Interviewer: The target is a TusA family sulfurtransferase from Hyphomicrobiales, and the binder is a nanobody.

Target sequence: MDTIPLDLRGLKCPLPVLRVRKALSMAQAGTLLVVHCTDPMAAIDLPNLARETGNVIERQGDADGAIVFHIRKAA

Starting nanobody: QVQLVETGGGLVQPGGSLRLSCTASGFTLGDYAMNWVRQAPGKGLEWLSGISGSGGYAYYVDSVKGRFTISRDNAKNTLYLQMNSLQPDDTAVYFCARSDHKNWIGPVGMDYWGQGTQVTVSS

A model of the two together, with the target as the first chain:
């Protein structure tokens, strides 16, 4: 299973969601996106995006001033 | 010897409230993110909510958001789940589970689990 890091720190709404949506659309089933963001809106938007697109947030939380999301591309 | 023990389950009518407690021993609760998971009769496990070790980050799945509140009292080494506006669909065994990371929560990476406490919501 591939792991793809996405460093989206410093980006503001709507850029984090657009970048993650593009990466998910191109990823194979089972790919893990490891996303770092700092925009508080991304903490609301990325869980919504995963749900809307049928993908799974496996883990999330604080990572040294950023918010991290582990998003699994569903089959 | 890590141990988690859930208490506070019981029978409640629809619309009612319960507060679950999860008491930890064998480790310092504040060093780990913690989670609540439930299993309805005949169903798989459903991750509901988690809270970071510091308590500064918490998340809830949509089905419980606004009704359930996760909290922790690290001085008492205890995790809580306040459940309001309970409905029959909330009937399940509720587990607390420790994350293998100080601050990361979610359905993956839970290393120690309690035995569970039964919550039954019935008219």

Where do they meet?

Designer: Mainly along a target strand, around E58, R59 and Q60, numbering each chain sequentially. The nanobody's CDR3 loop pairs with that strand's backbone, with CDR2 alongside. All structures and outcomes here are computed predictions, so experiments might show something different.

Interviewer: The starting design is our reference. How does a candidate with W to Q at position 104 and P to R at position 107 compare?

Designer: Predicted binding is greatly reduced. In CDR3, W104 rests against target R59, G61, V68 and H70, and P107 against E58. Polar replacements may sacrifice that packing, but no reliable pose emerges to show it.

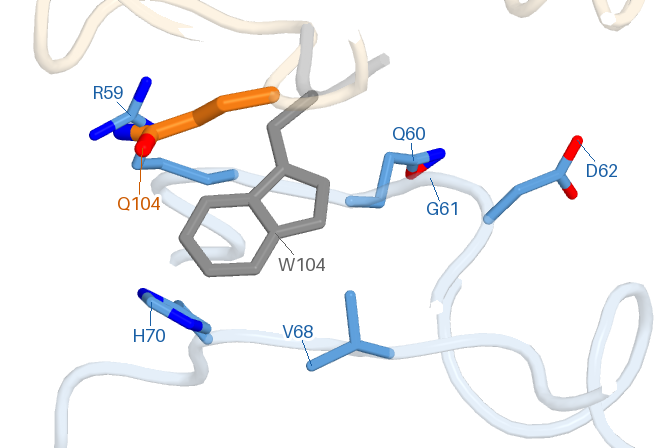
W to Q at position 104, overlaid on the reference pose, with the old side chain gray, the new orange, and target residues including R59, V68 and H70 blue. Dashes in these pictures mark polar contacts in a single prediction; only those that persist from model to model count as bonds in the text.

Interviewer: What about Y to F at position 57 with D to E at position 100?

Designer: This is expected to be a much weaker binder. Y57 in CDR2 hydrogen-bonds to target Q60, and D100 in CDR3 forms a salt bridge with target R59. Phenylalanine lacks the hydroxyl and glutamate extends the charge, but their contacts are uncertain.

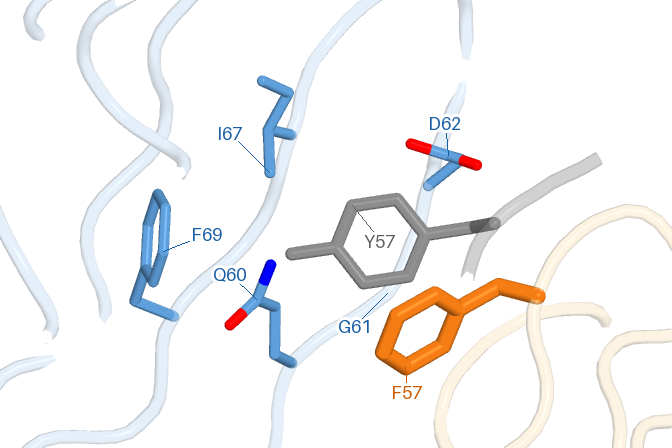
Y to F at position 57, near target Q60, G61 and I67.

Interviewer: And W to M at position 104 alone?

Designer: The modelled interface improves. Methionine gives up tryptophan's hydrogen bond to the target's D62 backbone, but keeps its packing partners and adds Q60. A flexible hydrophobic chain may fit this surface better. This becomes the reference.

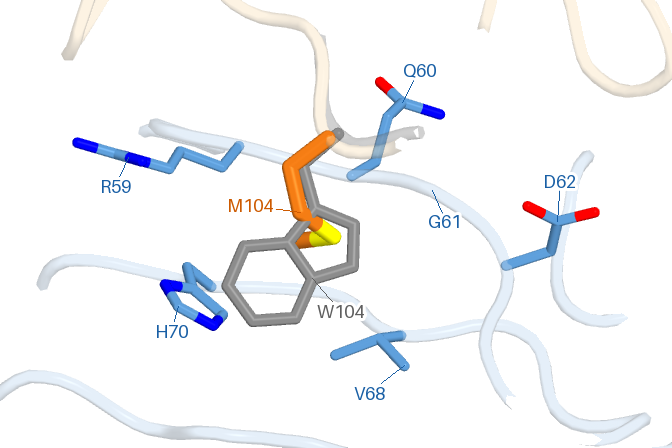
W to M at position 104, beside target R59, Q60, V68 and H70.

Interviewer: Next, H to D at position 101 and N to F at position 103?

Designer: They are predicted to impair binding severely. In CDR3, H101 hydrogen-bonds to target R59, while N103 only grazes Q60 through D62. The candidate cannot be placed confidently, so an acid near arginine is no guarantee of a useful pairing.

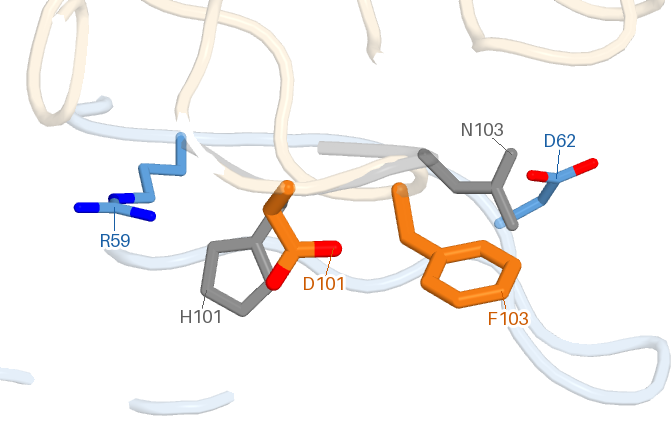
H to D at position 101 and N to F at position 103, overlaid near target R59 and D62.

Interviewer: How about Y to N at position 57 and I to D at position 105?

Designer: Predicted binding falls sharply, leaving no dependable pose. The binder's Y57 covers target Q60, G61, D62 and I67, while I105 in CDR3 lies against Q60 and bonds to its backbone. Small polar replacements probably cover this patch poorly.

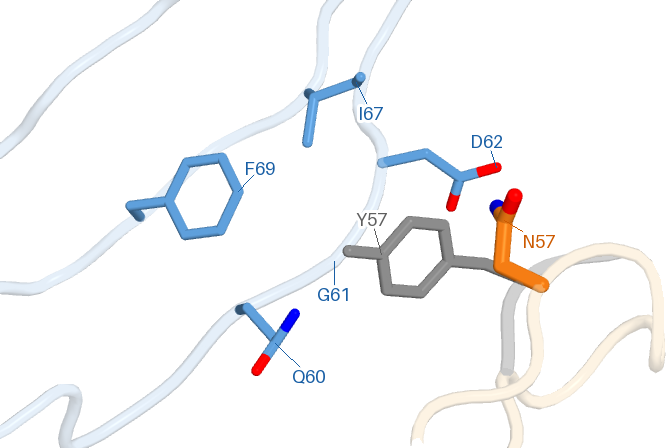
Y to N at position 57, overlaid near target Q60 and I67.

Interviewer: What does H to Y at position 101 do alone?

Designer: The modelled interface deteriorates badly. Tyrosine's contacts are unresolved, but its longer ring system may be unable to reproduce histidine's hydrogen bond to target R59.

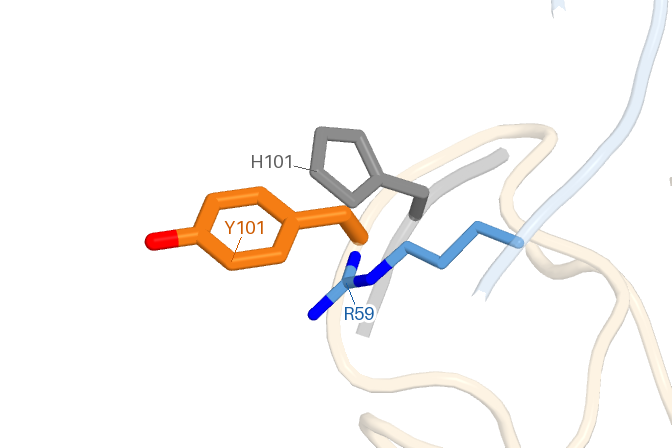
H to Y at position 101, overlaid beside target R59.

Interviewer: And D to Y at position 100 with I to W at position 105?

Designer: A far weaker binder is expected, with no trustworthy placement. Tyrosine removes the charge that pairs with target R59, and tryptophan may crowd target Q60. Either could be responsible.

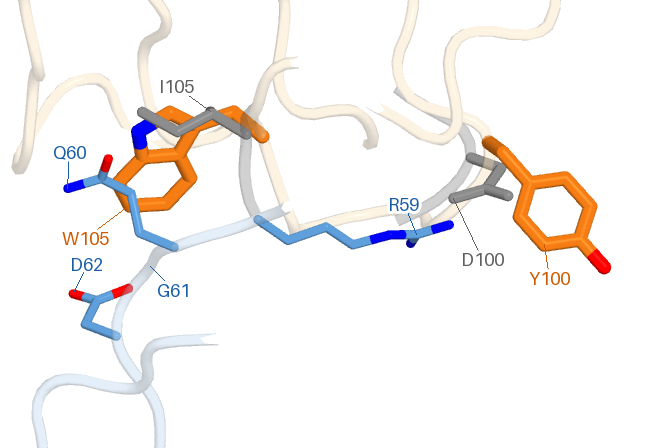
D to Y at position 100 and I to W at position 105, overlaid near target R59 and Q60.

Interviewer: What follows from M to T at position 104 and V to D at position 108?

Designer: Predicted binding is strongly reduced. V108 in CDR3 bonds to the target's E58 backbone and nestles against E58 and R59. The new pose is uncertain, but aspartate might repel E58, and threonine lacks methionine's reach.

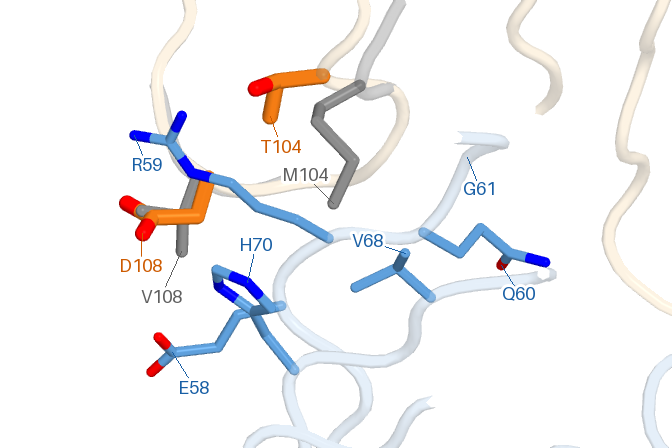
M to T at position 104 and V to D at position 108, overlaid near target E58, R59 and V68.

Interviewer: Suppose we take P to Y at position 107 and V to Y at position 108?

Designer: That pair is predicted to impair binding heavily. Both compact originals sit against target E58. Two large rings may not fit, and losing proline may loosen the loop, though no clear pose confirms this.

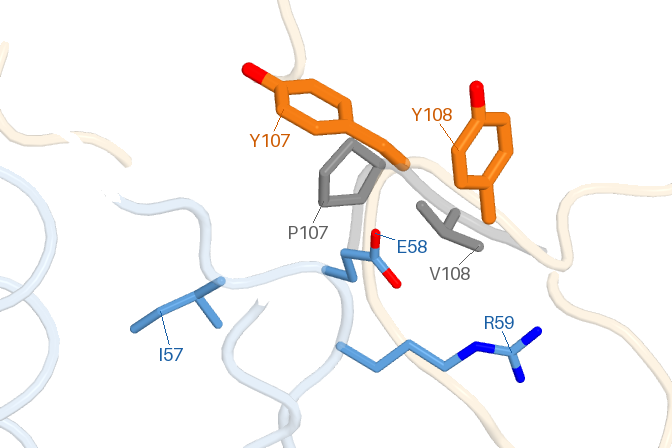
P to Y at position 107 and V to Y at position 108, overlaid near target I57, E58 and R59.

Interviewer: And I to T at position 105 with V to N at position 108?

Designer: The modelled interface deteriorates markedly. Both backbone bonds to the target strand survive, but threonine trades packing against Q60 for a hydrogen bond. The binder's Y57 loses target Q60 and G61, while its Y59 gains G61 and its N103 bonds to D62. The added polar contacts apparently cannot replace what is lost.

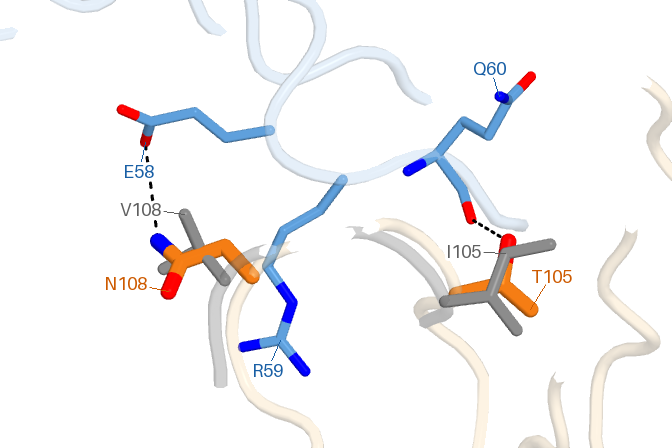
I to T at position 105 and V to N at position 108, along target E58 through Q60.

Interviewer: What of M to S at position 104 and V to K at position 108?

Designer: This candidate is expected to bind much more weakly, and its placement is unclear. Serine is probably too short for methionine's patch around target V68 and H70. Any attraction between lysine and target E58 seems insufficient.

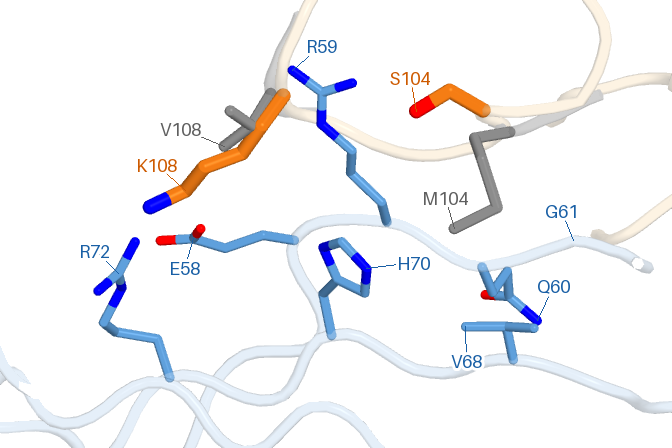
M to S at position 104 and V to K at position 108, overlaid near target E58, V68 and H70.

Interviewer: How do D to E at position 100 and I to F at position 105 fare?

Designer: Predicted binding is improved, and both enter the reference. F105 keeps the backbone bond and packing with target Q60, and the binder's N103 gains a backbone bond to target D62. E100 loses the salt bridge and only brushes target R59. Phenylalanine's broader surface may outweigh that loss, though this pair does not isolate it.

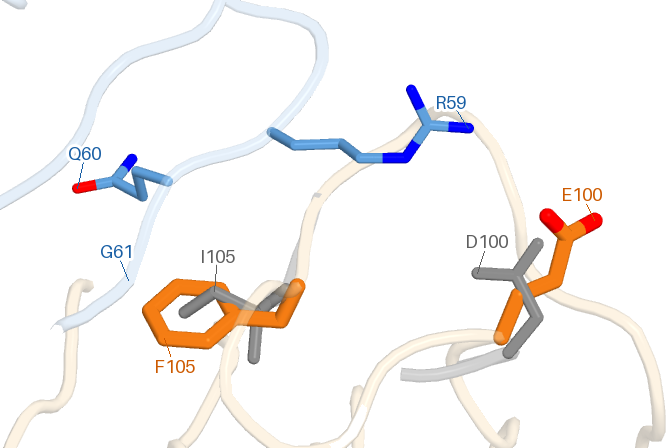
D to E at position 100 and I to F at position 105, near target R59 through G61.

Interviewer: Then Y to S at position 59, with E to D at position 100?

Designer: This is expected to be a stronger binder, and becomes the reference. In CDR2, serine gives up tyrosine's contact with target P47 but still touches Q60 and now hydrogen-bonds to it. D100 regains the salt bridge to target R59, while N103 loses its backbone bond. Either mutation could supply the gain.

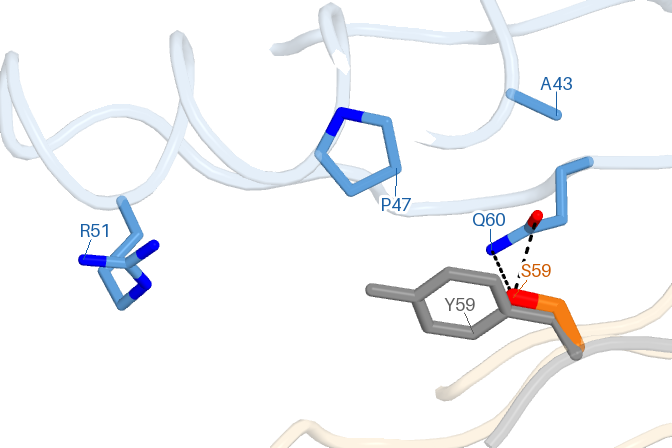
Y to S at position 59, near target P47 and Q60.

Interviewer: What about D to E at position 100 with M to L at position 110?

Designer: Predicted binding is reduced. The salt bridge to target R59 disappears again, as does the binder's V108 backbone bond to that arginine, although N103 regains its bond. Neither residue at CDR3 position 110 steadily touches the target. A looser hold on R59 is a plausible cause, but leucine could act indirectly.

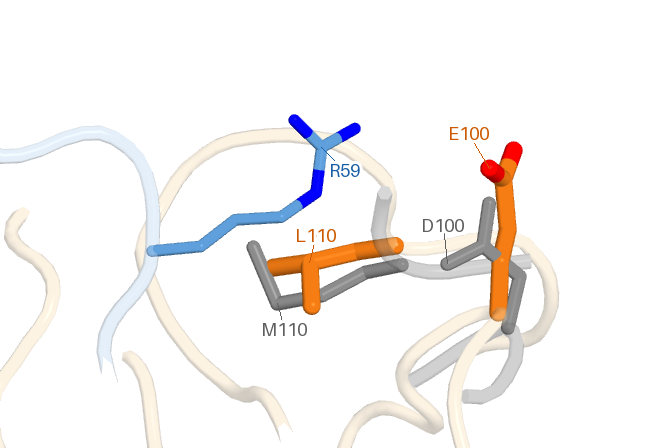
D to E at position 100 and M to L at position 110, with target R59.

Interviewer: And S to H at position 59 with G to R at position 106?

Designer: These are predicted to impair binding greatly, with no convincing pose. Histidine may disrupt serine's bond to target Q60. G106 in CDR3 skims target E58 and R59, where arginine may lack room.

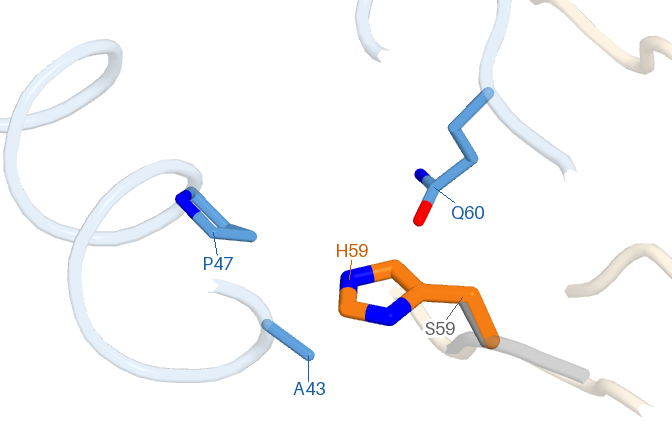
S to H at position 59, overlaid near target A43, P47 and Q60.

Interviewer: What happens with G to A at position 106 and V to I at position 108?

Designer: The modelled interface deteriorates substantially. A106 makes only glancing contact. I108 keeps the backbone bond to target E58 but trades the one to R59 for packing, and the binder's S52 gains a bond to target D62. These modest shifts do not explain so large a drop.

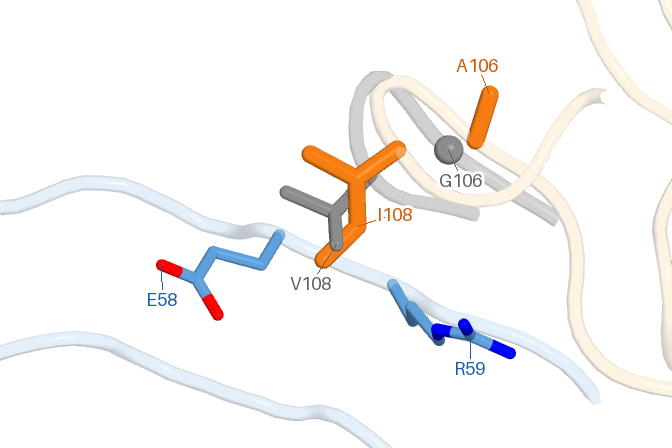
G to A at position 106 and V to I at position 108, beside target E58 and R59.

Interviewer: Which design is best overall?

Designer: The one carrying Y to S at position 59, W to M at position 104 and I to F at position 105. Its interface is confidently modelled, and predicted binding is much improved over the start.

Final sequence: QVQLVETGGGLVQPGGSLRLSCTASGFTLGDYAMNWVRQAPGKGLEWLSGISGSGGYASYVDSVKGRFTISRDNAKNTLYLQMNSLQPDDTAVYFCARSDHKNMFGPVGMDYWGQGTQVTVSS

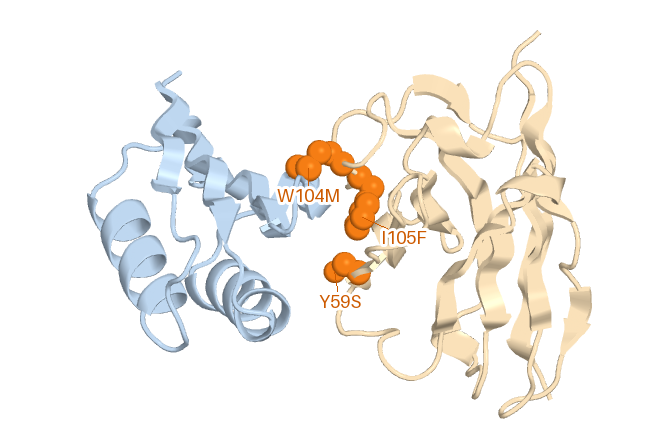
The final complex, with the target pale blue, the binder pale orange and side chains that differ from the start as orange spheres.

Interviewer: So what does this target want from a binder?

Designer: The predictions favor backbone pairing from binder positions 105 and 108 to target Q60 and E58, supported by hydrophobic side chains: flexible methionine at 104, phenylalanine at 105, and compact proline and valine at 107 and 108. They favor binder Y57 and S59 hydrogen-bonding to Q60, and a short acid at 100 with histidine at 101 for target R59. The binder's framework D62 adds a salt bridge to target R51.

They disfavor tyrosine at 101 and candidates with polar residues at 104 or 105, charge or extra bulk at 107 or 108, or a replacement for glycine at 106. Most of those warnings come from paired mutations, so each position's share remains uncertain.